User: What surface does this minibinder cover on its target, a MoaD/ThiS family protein from Pedobacter?

Target: MKIKMYAVLKDYFPNTLEIASDIKAISELQKVLEDQNPSAKAILKLSRFAVDDAFVSLDFALKGGETISVIPPSSGG

Starting binder: MKKEEKLKLLDEYEDEVLKYVKENGYSEDEIEYYSALFRIFRRNIINPEKSVFTRKQFQDILEEFFESEENKELRKILKPFFKFLRLLD

The predicted pose of the binder on its target:
């Protein structure tokens, strides 16, 4: 699956990240991202996930091959 | 409000937001961020059955835009748009 990072998240992760497709839910993806960069844990907990431009809950089931956007809260400056 | 009218209104507010952010020195990353939000809002209007964009989630996003003094003008631009969306639920 392909992960797109937006705004401040680009300070913690590459703009686009590819992750193995055996992640079964958005909550597992969130944990994987937190483990890859623990400094992002707080902002990831406040972030929203969109699958194909639709916001989804953390229990959303992943099939593999999706494009997932990680949308942080607005910081404004 | 009909779907077509919602989409026209979204286009008008998107144009205002993107103009404001470009004119006020926002980064390309921030411009990309707001553009993604408008794509998500558009998807929710076109195909609401394929999106989990609840009224609560929409209101939370709106409140985030209004929390910072530096987002005061964006908050002002978006507030009427979000009011119209709430009135249609």
């Amino acid at each position: 699956m392909k992960i797109k990072m937006y705004a401040v998240l680009k300070d913690y992760f590459p703009n686009t990240l590819e992750i193995a497709s055996d992640i079964k839910a958005i909550s597992e993806l969130q944990k994987v991202l937190e483990d890859q960069n623990p400094s992002a844990k707080a902002i990831l907990k406040l972030s929203r996930f969109a699958v194909d431009d639709a916001f989804v809950s953390l229990d959303f089931a992943l099939k593999g091959g999706e494009t997932i956007s990680v949308i942080p809260p607005s910081s404004g400056g | 409000m009909k779907k077509e009218e919602k989409l026209k209104l979204l286009d008008e507010y998107e144009d205002e937001v993107l103009k404001y952010v470009k004119e006020n020195g926002y980064s390309e990353d921030e411009i990309e961020y707001y553009s993604a939000l408008f794509r998500i809002f558009r998807r929710n209007i076109i195909n609401p059955e394929k999106s989990v964009f609840t009224r609560k989630q929409f209101q939370d996003i709106l409140e985030e835009f209004f929390e910072s003094e530096e987002n005061k003008e964006l908050r002002k631009i978006l507030k009427p748009f979000f009011k119209f969306l709430r009135l249609l639920d």

Expert: Mainly through helices 2 and 3, it covers a strand-and-loop surface where the target's Y6, A50, F55, I71 and P72 offer nonpolar contact, alongside its charged K10, R48 and D53. All structures and binding effects described here are computed, not measured. Each mutant is compared with the template it is made from, the best design so far.

User: What's the effect of I40T with Q57N on binding?

Expert: Strongly negative, by prediction. The binder's I40, on helix 2, nestles against target A50, D53, F55 and I71, while its Q57 makes no lasting contact. The mutant has no reliable docked structure. Smaller, more polar threonine probably suits that patch poorly, though the substitutions aren't separated.

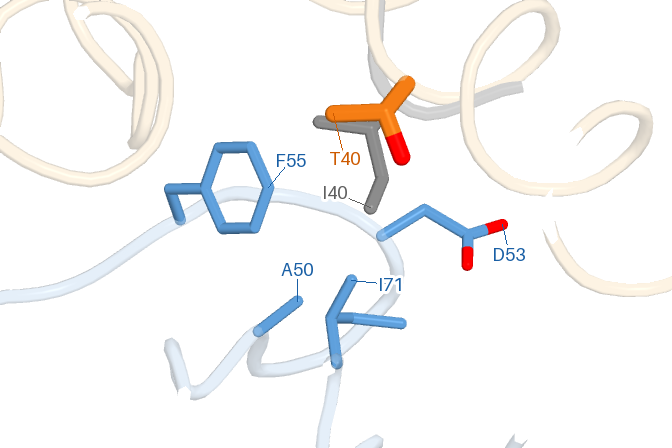
I40T overlaid on the template's pose, with the old side chain gray, the new one orange, and target A50, D53, F55 and I71 blue. In every panel, a dashed line is a polar contact in that particular model; the description keeps to bonds found in a majority of the models.

User: Would E32S with N71K disrupt binding?

Expert: Yes, predicted binding is weaker. On helix 2, E32 rests on target Y6 and forms a salt bridge with target K10; short, neutral serine loses the bridge and only grazes the ring. Binder loop residue 71 keeps its hydrogen bond to target S74, making E32S the likelier cause.

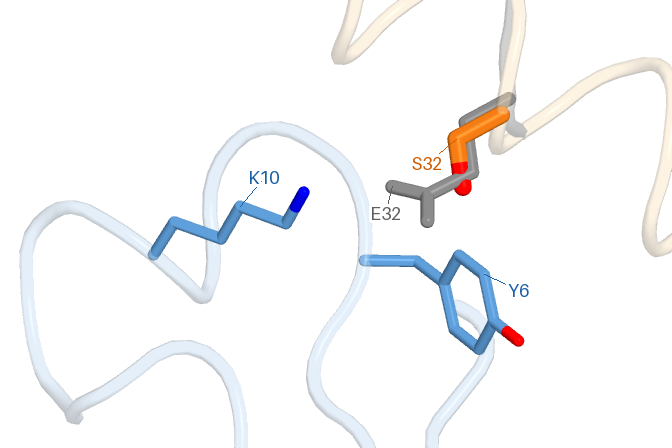
E32S beside target Y6 and K10.

User: Is the D29F, E32F mutant a poorer binder than the template?

Expert: Yes, it is predicted to be far poorer. Both helix 2 carboxylates pair with target K10 in the template. Phenylalanines remove that charge and add bulk, which may explain why the mutant finds no convincing placement.

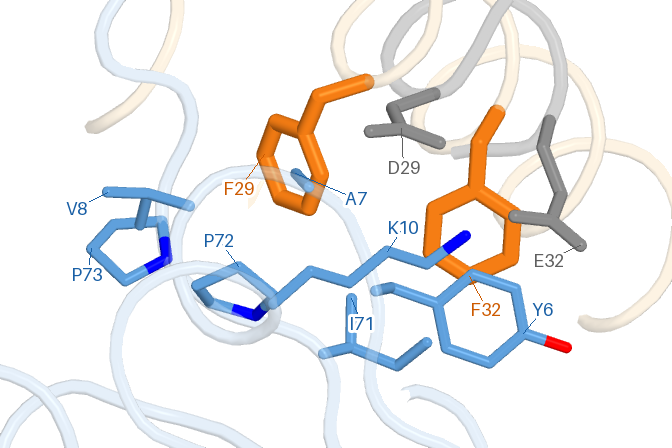
D29F and E32F overlaid on the template's pose, near target Y6, A7 and K10.

User: Does the L37F, I61A mutant lose or gain affinity?

Expert: It loses a great deal of predicted affinity, and its docking is uncertain. L37 on helix 2 only brushes target F55 and I71, while I61 on helix 3 leans on target R48 and F55. Phenylalanine could crowd the interface, and alanine could leave a gap.

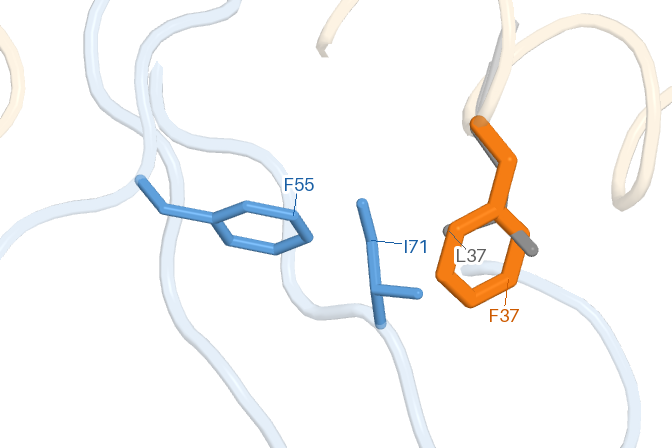
L37F near target F55 and I71.

User: Following I40H and I61R, how does the binder compare with the template?

Expert: It is expected to bind far worse, with no dependable bound arrangement. Both isoleucines touch target F55. Polar replacements probably cover that ring poorly, and arginine would bring positive charge near target R48.

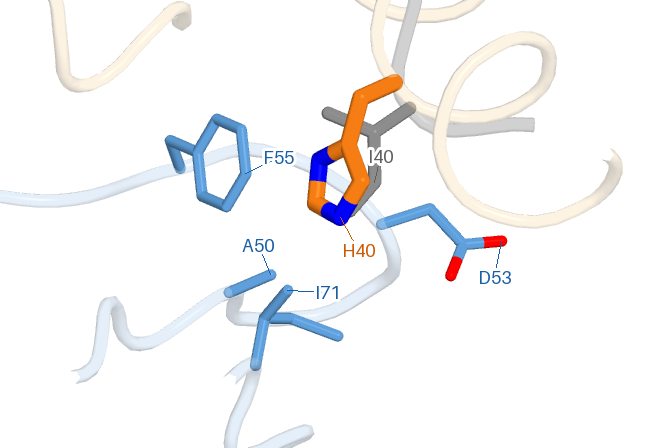
I40H overlaid on the template's pose, among target A50, D53, F55 and I71.

User: Does E32L with I40K strengthen the binder's hold?

Expert: No, modelled binding gets far weaker, leaving the new contacts unclear. Leucine cannot keep the salt bridge to target K10. Lysine might seem a partner for target D53, but would probably bury its charge among nonpolar neighbours.

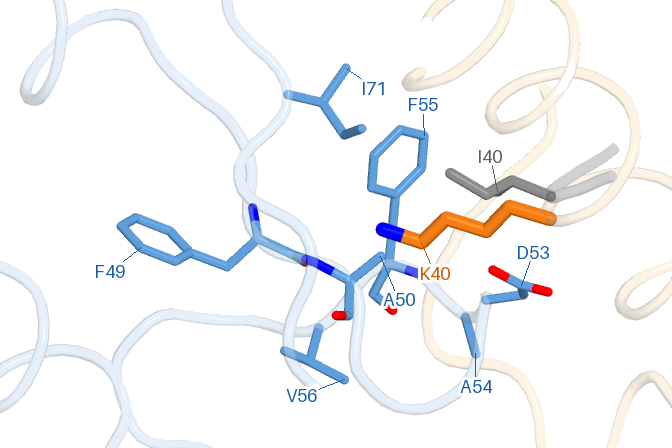
I40K overlaid on the template's pose, near target A50, D53, F55 and I71.

User: What's the effect of D15N with F65Y?

Expert: Positive, as computed, and this mutant becomes the template. On helix 3, F65 only skims target S74, whereas tyrosine lies against target R48, F55, I71 and P73, and its backbone hydrogen-bonds to S74. That fuller packing may help, but D15N on helix 1 could contribute without touching the target.

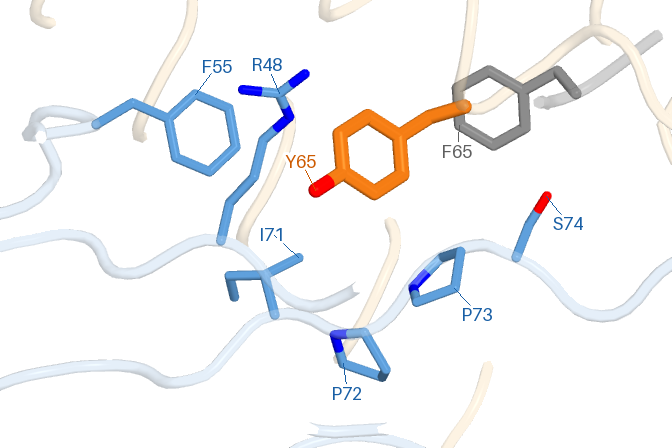
F65Y among target R48, F55, I71, P73 and S74.

User: Would Y65F with N71D disrupt binding?

Expert: Yes, binding is predicted to suffer. Phenylalanine keeps contact with target F55 and I71 but loses R48, P73 and S74. Aspartate at binder position 71 also gives up its hydrogen bond to S74. Either loss could matter.

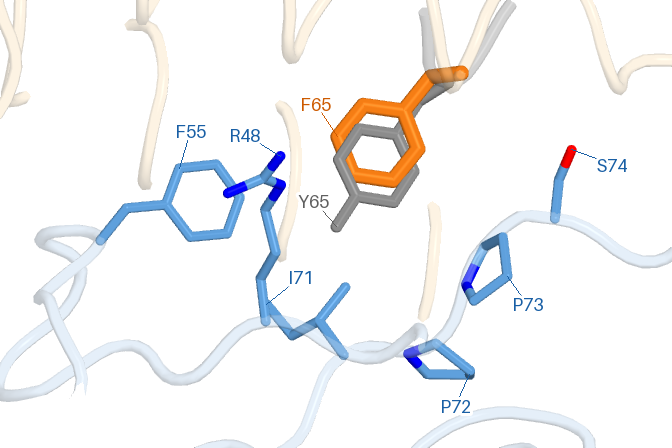
Y65F beside target R48, F55, I71, P73 and S74.

User: Is the Y33W, F82Y mutant a poorer binder than the template?

Expert: Yes, poorer in the predictions. On helix 2, tryptophan preserves tyrosine's packing against target A7, I71, P72 and S74 and its hydrogen bond to the P72 backbone, but loses the one to the S74 backbone. Position 82 on helix 4 stays off the target, though an indirect effect is possible.

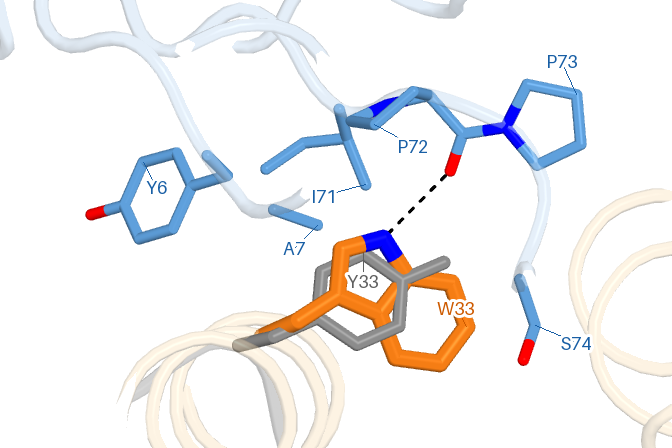
Y33W against target A7, I71, P72 and S74.

User: Does Y33W paired with S51G lose or gain affinity?

Expert: Neither, as modelled, so the template stays. Tryptophan again loses the bond to target S74, but now also reaches target P73. Binder loop position 51 has no lasting contact either way. Tryptophan thus seems tolerable, depending on what accompanies it.

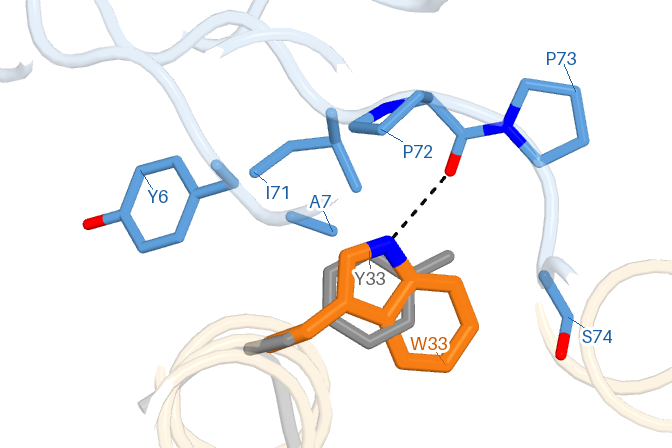
Y33W with target A7, I71, P72, P73 and S74.

User: Following E32W and I40N, how does the binder compare?

Expert: Its computed binding is far worse, and no trustworthy complex emerges. Tryptophan removes the charge facing target K10, while asparagine puts a polar amide where isoleucine meets target A50, F55 and I71. Both are plausible costs.

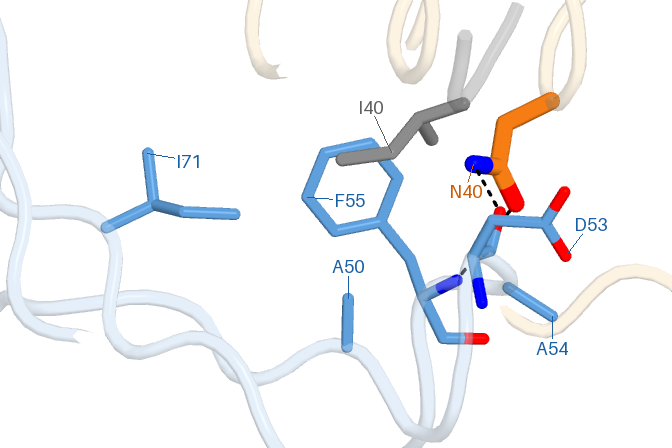
I40N near target A50, D53, F55 and I71.

User: Does F53W with I61E strengthen the binder's grip?

Expert: No, predicted binding gets weaker. Tryptophan in the binder's loop keeps contact with target F55 and adds R48. Glutamate forms a salt bridge with R48 but gives up isoleucine's packing there and on F55. The charge pair may not repay the lost nonpolar contact, or tryptophan may itself fit poorly.

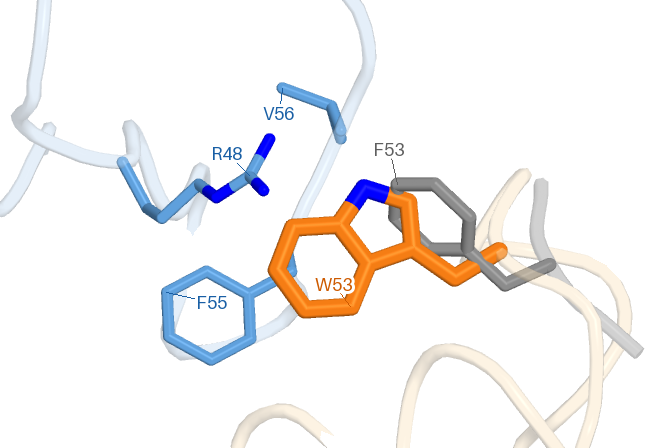
F53W beside target R48, F55 and V56.

User: What's the effect of D29P with Y65R?

Expert: Sharply negative in the modelling, with no credible docking. Proline removes a salt bridge to target K10 and may distort helix 2. Arginine replaces a well-packed ring with positive charge beside target R48, probably an unfavorable exchange.

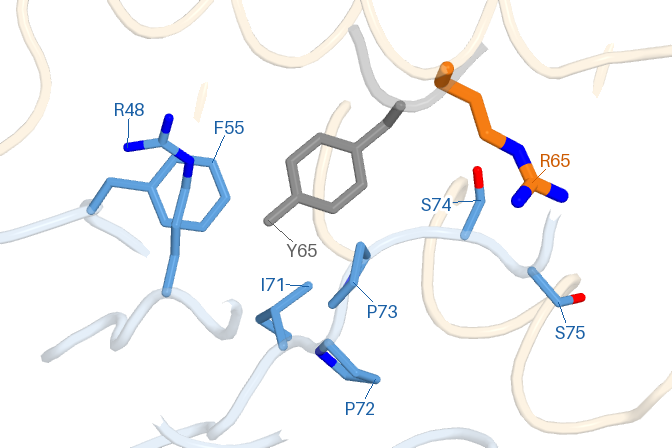
Y65R overlaid on the template's pose, near target R48, F55, I71 and P73.

User: Would K50A with Q59L disrupt binding?

Expert: No, it enhances predicted binding, and both substitutions join the template. Neither loop position 50 nor helix 3 position 59 steadily touches the target, before or after. Elsewhere, binder R43 gains a hydrogen bond to the target's D52 backbone, while binder R39 and V52 lose packing against target D53 and V56, respectively. These contacts don't clearly explain the gain.

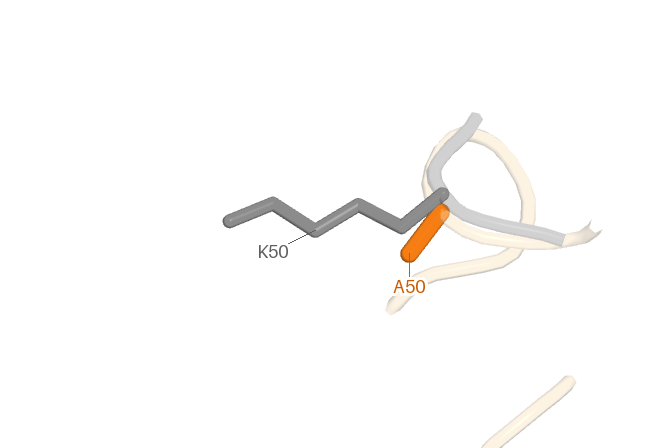
K50A, with no target residue close enough to draw.

User: Is the Y33W, Y65F mutant a poorer binder than the template?

Expert: No, it is a better binder by prediction, and becomes the template. Both new rings add contact with target P73, although both positions lose hydrogen bonds to target S74. Binder V52 and F53 also settle against target V56, and binder R39 against target D53. Neither substitution features in an earlier improvement, so the benefit may depend on their pairing or on this template.

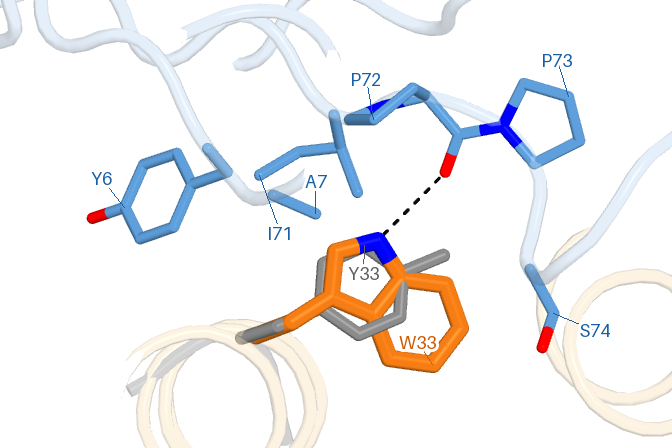
Y33W alongside target A7, I71, P72, P73 and S74.

User: Does the F53W, N71Y mutant lose or gain affinity?

Expert: It loses heavily in computed affinity. Tryptophan keeps target F55 but lets go of V56, and binder F65 parts from target I71. Tyrosine retains the hydrogen bond to target S74 and adds contacts with S74 and G76. The larger rings may unsettle the central packing despite those additions.

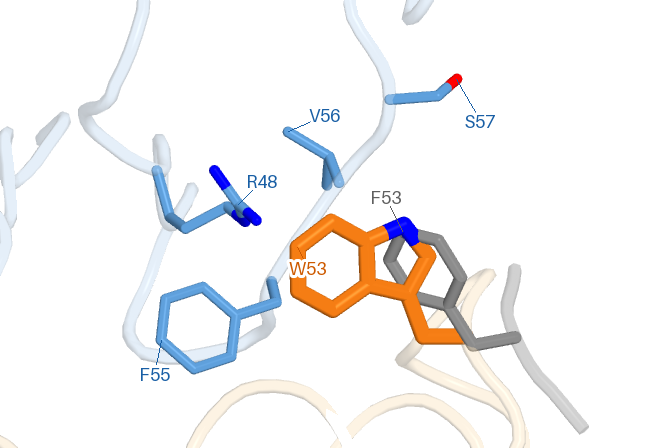
F53W near target R48, F55, V56 and S57.

User: Following R43Q and I61V, how does binding compare?

Expert: It is predicted to be far worse. Glutamine on helix 2 still touches target D53 but lacks arginine's hydrogen bond to the D52 backbone. Valine still meets target R48 and F55. Lost charge near the aspartates and looser packing may contribute, though the contact changes look small for such a drop.

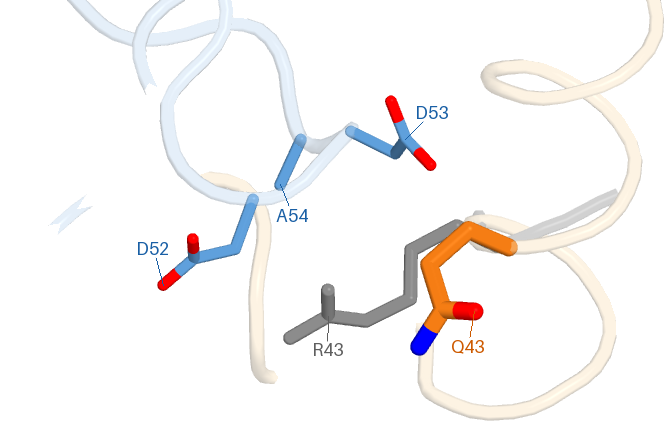
R43Q beside target D52, D53 and A54.

User: Does L9V with F65Y strengthen the binder's hold?

Expert: No, expected binding gets weaker. Tyrosine keeps the packing against target R48, F55, I71 and P73 and adds a hydrogen bond to the I71 backbone, while binder R39 loses packing against target D53. Position 9 on helix 1 stays off the target. Valine might loosen the fold, or tyrosine might suit a binder with W33 less well; the contacts don't decide it.

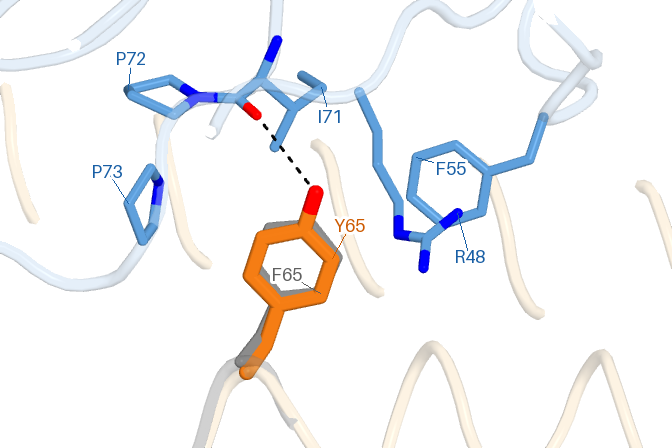
F65Y among target R48, F55, I71 and P73.

User: Which design is best overall?

Expert: The one carrying D15N, Y33W, K50A and Q59L, with position 65 back to phenylalanine. It is predicted to bind far better than the starting design, and its interface is modelled with confidence.

Final binder: MKKEEKLKLLDEYENEVLKYVKENGYSEDEIEWYSALFRIFRRNIINPEASVFTRKQFLDILEEFFESEENKELRKILKPFFKFLRLLD

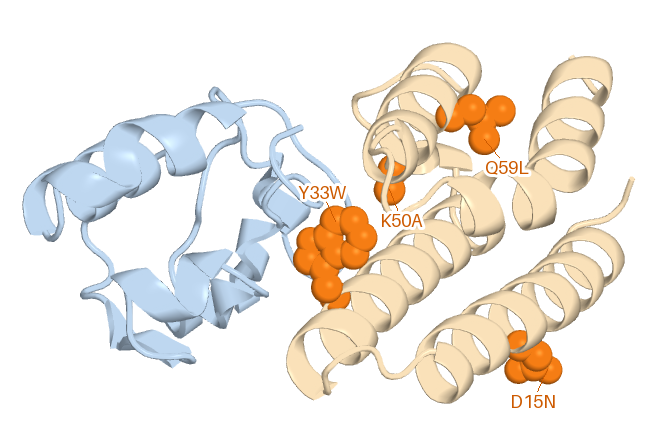
The final complex, with the target pale blue, the binder pale orange, and side chains that differ from the start as orange spheres.

User: What does this target want from a binder?

Expert: The predictions favor a nonpolar centre: isoleucines at binder positions 40 and 61 and phenylalanine at 53, gathered around target F55. They also favor aromatic rings at 33 and 65 against the target's I71 to P73 stretch, with tryptophan and phenylalanine the best pair in the final setting.

Around that centre, they favor complementary polar groups. Binder D29 and E32 face target K10, binder R39 and R43 face target D53 and D52, binder E64 pairs with target R48, and binder N71 hydrogen-bonds to target S74. These preferences are inferred, since substitutions come in pairs and R39 and E64 are never varied.

The predictions argue against polar or charged residues at binder positions 40 and 61, a smaller side chain at 61, tryptophan at 53, arginine at 65, and removing the charges at 29, 32 or 43. An added hydrogen bond or salt bridge appears to be a poor trade when it costs nonpolar packing at the centre.